Target, a nucleotidyltransferase domain-containing protein from Bacillota: MSKEVVQVRILELNHILEELRSALCHIFGNKLNHIWLYGSYARGDNDEESDLDILALVDLSKNELAAYRREVSDLSSELDLQYGVLLSIKLQDTETFHRYSDSLPFFQNVIKEGISIV

Starting minibinder, 93 residues: RREQLRALYQEKFRVQAKRRLRERGVKVSDELVAQVAEVVADNLTEDESKDLFGDSDLAEAVFGGLVDYLKDNPNADPKVAGQLVIDLVRRLR

Structure prediction before any mutation:
């Protein structure tokens, strides 16, 4: 694959991720703590059947986050259809993430391999 | 719009099931996975699909159950495997 084609894919991904970041900021406001890209896209070993894996850290309790699941799912579907991608957005409360970041392999992998979207 | 969403949810299901099967080392045909995804997409309501893909705990329980079943039943009837998924979504959501 040529260098030009790879750069076009990177620019397209950055545009999708910026739109996602902006939409999540609109939903959660100052409670949005962080957004991580993880999984195969963060590692660079993605293919056409890979999810675009996102972890959104939010300064809300686990119970409060439950109320946002459908709204975020709607945002995901809207972007999926618009850009032809398969977003996988995990909403995570900041308290649980920080409490277990040193002990749960999933959180360790996000920190180790993930790319911060700011 | 409704048919676009159904097709989207079918593809999201297929991809996520395939990934988890691969992670667990469970070998089933791509055709079986696609057929299960079709059964699920044809039978879940739009709200049930939103709940499945918007709730990571629900997704892990549902896909984990499917993977466990297919590990023991690699030539399963896709209607039976699909119904297992549907039952799990409805019970756990």
């Amino acid at each position: 694959m040529s260098k030009e084609v790879v750069q076009v894919r990177i620019l397209e991904l950055n545009h999708i991720l910026e739109e996602l970041r902006s939409a999540l900021c609109h939903i959660f406001g100052n409670k949005l703590n962080h957004i991580w890209l993880y999984g195969s896209y963060a590692r660079g070993d993605n293919d056409e059947e890979s999810d675009l894996d996102i972890l959104a850290l939010v300064d809300l309790s686990k119970n409060e986050l439950a109320a946002y699941r459908r709204e975020v799912s709607d945002l995901s579907s809207e972007l999926d259809l618009q850009y032809g991608v398969l977003l996988s957005i995990k909403l995570q409360d900041t308290e649980t993430f920080h409490r277990y970041s040193d002990s749960l392999p999933f959180f360790q992998n996000v920190i180790k391999e993930g790319i911060s979207i700011v | 719009r409704r048919e676009q969403l159904r097709a989207l949810y079918q593809e999201k299901f297929r991809v996520q099931a395939k990934r988890r099967l691969r992670e667990r080392g469970v070998k089933v045909s791509d055709e079986l996975v696609a057929q299960v995804a079709e059964v699920v997409a044809d039978n879940l309501t739009e709200d049930e699909s939103k709940d499945l893909f918007g709730d990571s705990d629900l997704a892990e329980a549902v896909f984990g159950g499917l993977v466990d079943y297919l590990k023991d039943n690699p030539n399963a009837d896709p209607k039976v495997a699909g119904q297992l998924v549907i039952d799990l979504v409805r019970r756990l959501r």

The target site combines a helical face, which carries Arg69, Arg70, Asp80 and Leu81, with an acidic patch formed by Glu49, Asp51 and Asp53 and a loop and strand running from Val85 to Lys90. Binder helix 1 stretches from Leu81 past Leu86 to the acidic patch, while helix 3 and the following loop meet the two arginines. All structures and binding effects here are computational estimates that experiments would have to confirm.

## Design 1

What happens when K50H and D51E are made together in binder helix 3?

Predicted binding is greatly reduced, and no reliable pose emerges. Originally, binder Lys50 forms a salt bridge with target Asp74 and a backbone hydrogen bond to Ser73, while binder Asp51 pairs with target Arg70. The effects of the two replacements cannot be separated. The starting design remains the reference, the best so far.

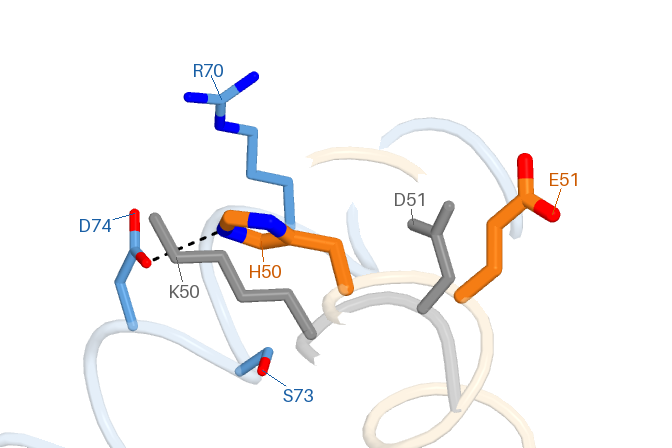
K50H and D51E, with old side chains gray, new ones orange, and target Arg70, Ser73 and Asp74 blue. Here and below, any dashes link polar atoms that lie close in one sampled model; the text counts only contacts that most of the models share.

## Design 2

How does R19K, an exchange of positive side chains in helix 1, fare?

It improves predicted binding and becomes the reference. Arg19 forms a salt bridge with target Asp51 alone, whereas Lys19 pairs with both Asp51 and Asp53, which probably explains the gain.

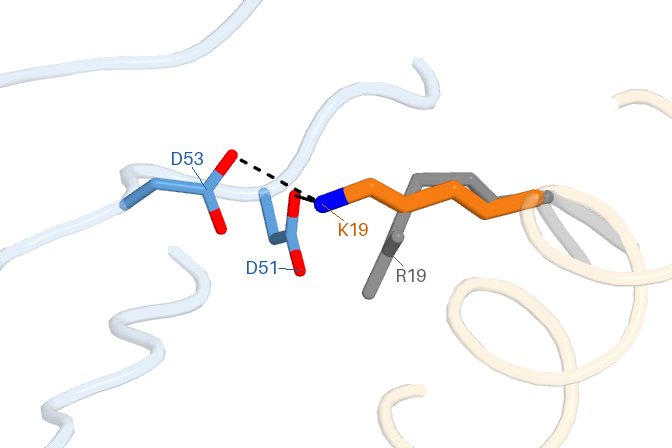
R19K beside target Asp51 and Asp53.

## Design 3

What does L8K do in helix 1?

Predicted binding is sharply reduced. Binder Leu8 rests against target Ser77, Asp80 and Leu81, but the lysine variant cannot be placed with confidence. This spot seems to need nonpolar bulk despite the nearby acid.

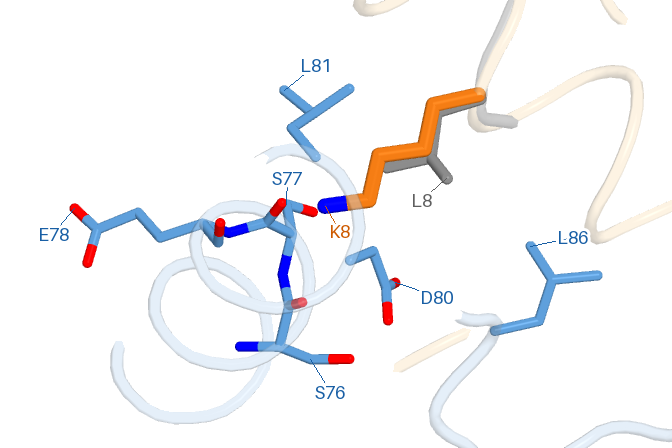
L8K overlaid on the reference pose, with target Ser77, Asp80 and Leu81.

## Design 4

What follows from K19T?

The replacement reduces predicted binding. Short, neutral threonine loses the salt bridges to target Asp51 and Asp53 and finds no lasting contact in their place.

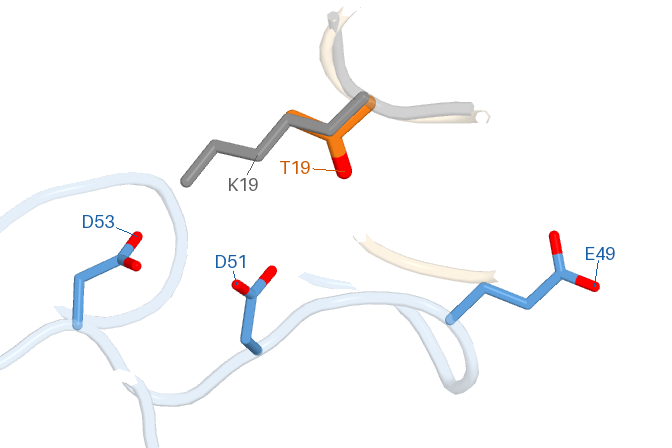
K19T near target Glu49, Asp51 and Asp53.

## Design 5

How does helix 1 respond to K12S?

Predicted binding is greatly reduced, leaving the pose uncertain. Binder Lys12 pairs with target Asp80 and hydrogen bonds to Ser76 and the Leu87 backbone. Serine is uncharged and presumably too short to link these groups.

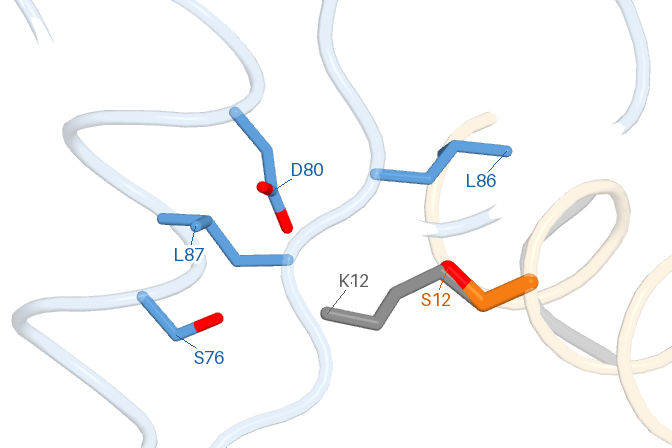
K12S overlaid on the reference pose, with target Ser76, Asp80, Leu86 and Leu87.

## Design 6

What comes of combining D42N in helix 2 with L52F in helix 3?

Together they improve predicted binding, and both enter the reference. Neither position touches the target consistently, before or after, though binder Lys12 gains packing against target Leu86. An adjustment within the binder is possible, but neither replacement can be credited individually.

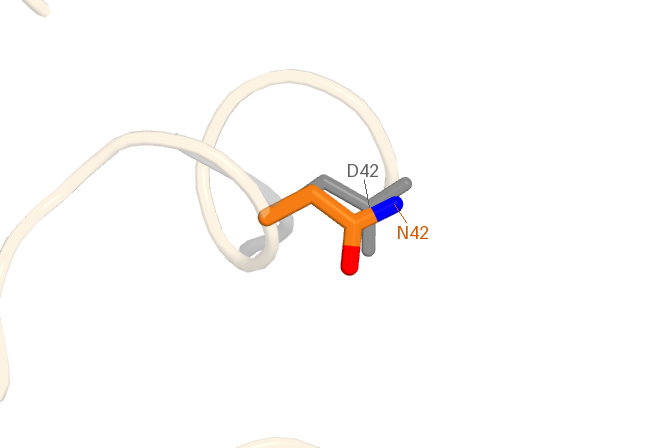
D42N, with no target residue close enough to draw.

## Design 7

What is the effect of E11Y in helix 1?

There is a large reduction in predicted binding. Tyrosine lies against target Leu86, as glutamate does. Elsewhere, binder Tyr9 gains a hydrogen bond to target Ser77 and binder Lys50 gains packing against Arg70, so the contacts do not explain the loss.

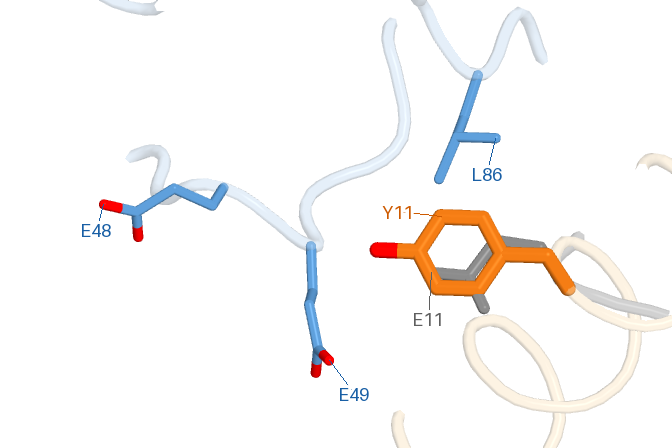
E11Y with target Glu48, Glu49 and Leu86.

## Design 8

How does K19Y compare with the reference?

Its predicted binding is much reduced. Tyr19 makes no persistent target contact, and a new hydrogen bond from binder Gln16 to target Asp51 apparently cannot make up for lysine's lost salt bridges.

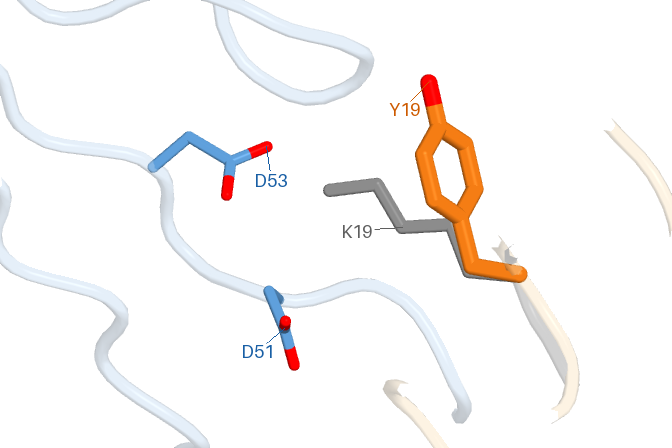
K19Y beside target Asp51 and Asp53.

## Design 9

What if L8K is paired with E11R?

Predicted binding is strongly reduced, with no dependable pose. In the reference, Leu8 meets the target helix and Glu11 meets target Leu86. Because L8K alone already causes a large loss, the role of Arg11 is unresolved.

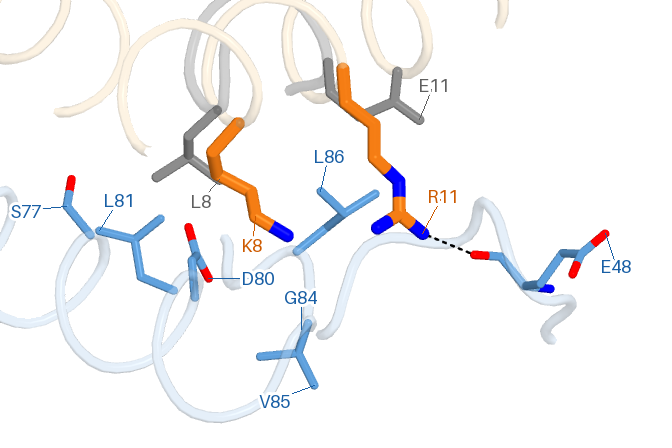
L8K and E11R with target Ser77, Asp80, Leu81 and Leu86.

## Design 10

What do V15N in helix 1 and G54W in helix 3 do together?

They greatly reduce predicted binding, and the binder's placement becomes unclear. Val15 normally sits against target Glu49 and Leu86, while Gly54 just grazes target Arg69 and Ser73. Lost nonpolar packing, crowding by tryptophan, or both could be responsible.

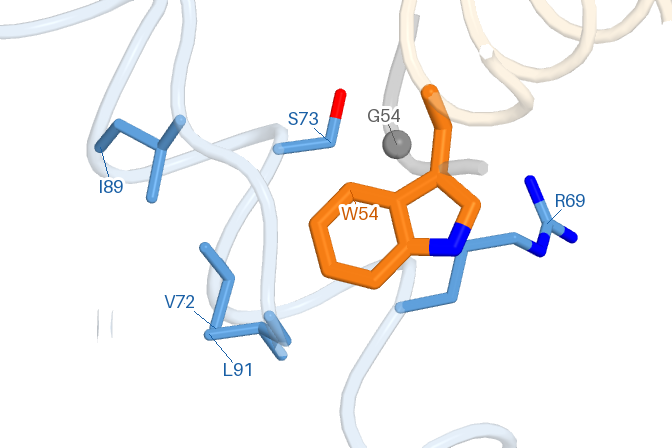
G54W among target Arg69, Val72, Ser73, Ile89 and Leu91.

## Design 11

Where does K19I leave the design?

Predicted binding is reduced. Isoleucine only brushes target Glu49 and Asp51, although binder Lys18 gains packing against Glu49. As with threonine and tyrosine, the missing positive charge is the likely cost.

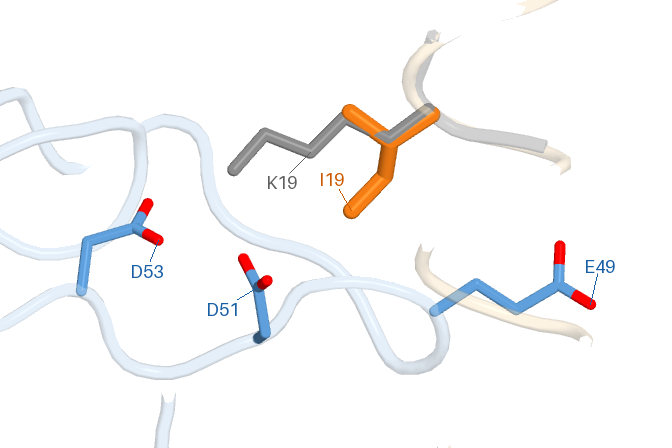
K19I near target Glu49, Asp51 and Asp53.

## Design 12

What happens when E11G removes a side chain?

The result is reduced predicted binding. Target Leu86 loses its packing with both binder position 11 and Lys12. Glycine may also make helix 1 less stable.

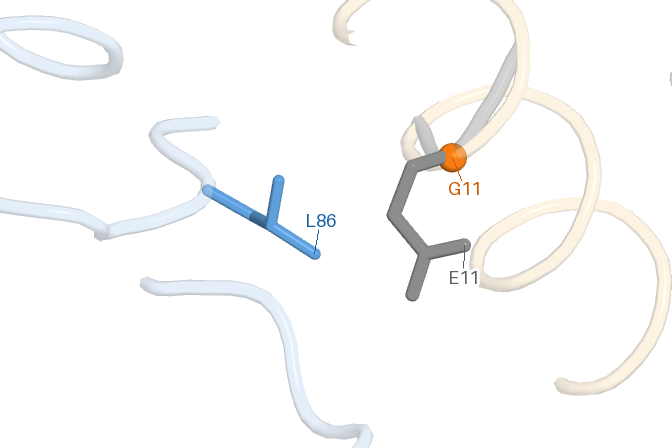
E11G beside target Leu86.

## Design 13

What does D55N do in the loop after helix 3?

Predicted binding is essentially unchanged, and the reference keeps Asp55. Asparagine still lies against target Arg69 without the salt bridge, and binder Lys50 gains packing against Arg70. This charge pair therefore appears dispensable.

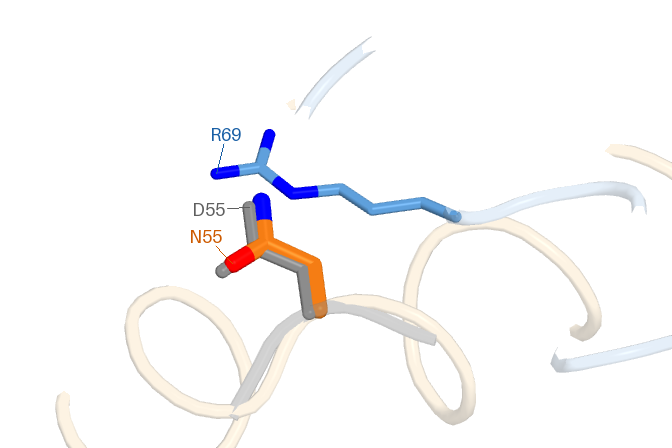
D55N beside target Arg69.

## Design 14

How does the nonpolar replacement E11I fare?

It reduces predicted binding. Isoleucine retains contact with target Leu86, but binder Lys12 loses its own. Taken with tyrosine and glycine, this suggests that glutamate offers something beyond simply touching Leu86.

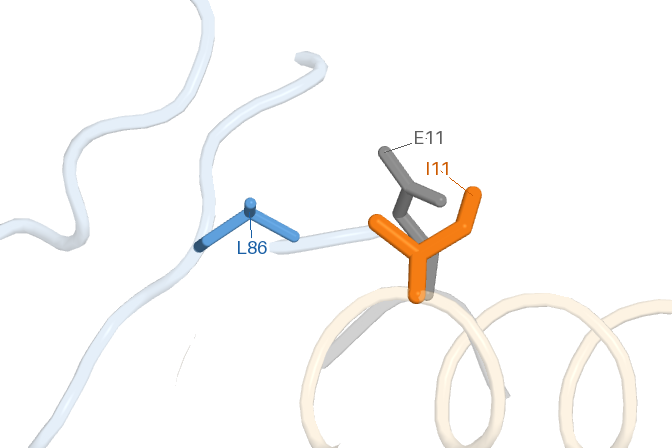
E11I beside target Leu86.

## Design 15

What results from K50A in helix 3?

Predicted binding is improved, making this the new reference. Ala50 keeps the backbone hydrogen bond to target Ser73 and settles against Arg70. The salt bridge to target Asp74 is lost, as is packing between binder Ser56 and target Lys90. A compact, helix-favoring residue may fit well enough to outweigh these losses.

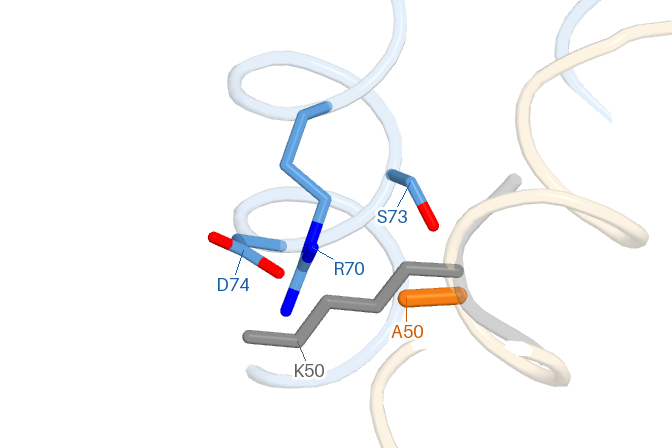
K50A with target Arg70, Ser73 and Asp74.

## Design 16

What results from L8A in helix 1?

Predicted binding is greatly reduced, and no trustworthy pose is found. Alanine probably cannot fill leucine's space against target Ser77, Asp80 and Leu81. Alongside L8K, this suggests that both size and nonpolar character matter.

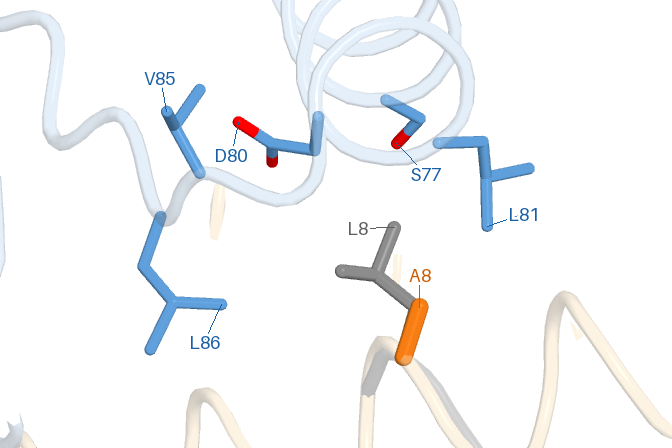
L8A overlaid on the reference pose, with target Ser77, Asp80 and Leu81.

## Design 17

What is the effect of K12R?

It sharply reduces predicted binding. Arginine keeps the links to target Ser76 and Asp80 and adds a hydrogen bond to Ser77, but loses the Leu86 packing and the bond to the Leu87 backbone. Since serine also fares poorly, the site seems to need lysine's combination of reach and a compact charged tip.

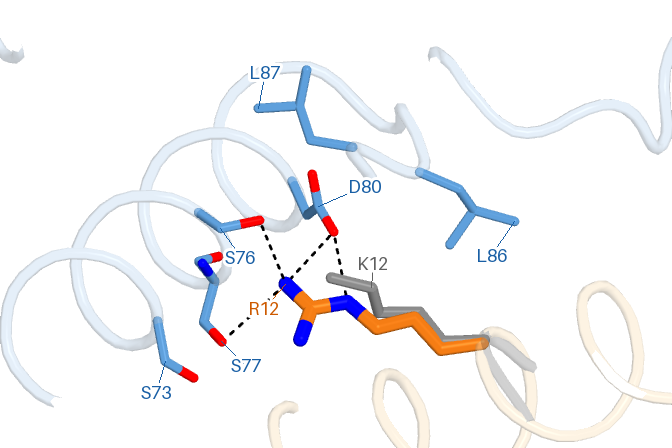
K12R with target Ser76, Ser77, Asp80, Leu86 and Leu87.

## What the target favors

The best overall is design 15, which carries R19K, D42N, K50A and L52F: RREQLRALYQEKFRVQAKKRLRERGVKVSDELVAQVAEVVANNLTEDESADFFGDSDLAEAVFGGLVDYLKDNPNADPKVAGQLVIDLVRRLR

Its predicted binding is greatly improved over the start, and its interface is modelled with confidence.

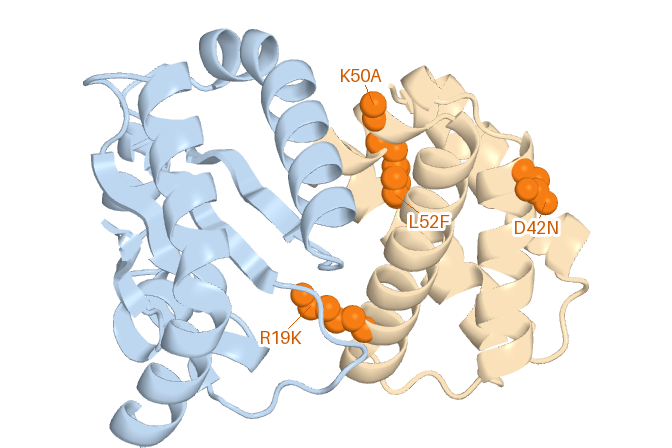
The final complex, with the target pale blue, the binder pale orange and side chains that differ from the start as orange spheres.

The predictions favor an interface anchored by binder helix 1. Leu8 supplies nonpolar bulk against the target helix, Lys12 links target Ser76 and Asp80 to the Leu87 backbone, and Lys19 pairs with target Asp51 and Asp53. Lysine outperforms arginine at both 12 and 19. Glutamate is the best residue tried at position 11, beside target Leu86, although the reason is unclear.

Around helix 3, the predictions favor a small alanine at position 50 and tolerate neutral asparagine at 55. Binder Asp47 and Asp51 pair with target Arg70, but their individual importance is untested. Away from the interface, Asn42 and Phe52 are supported only as a pair.

The predictions argue against shrinking Leu8 or making it positive, replacing Lys12, removing the charge at 19, or putting tyrosine, isoleucine or glycine at 11. They also disfavor the combinations K50H with D51E and V15N with G54W.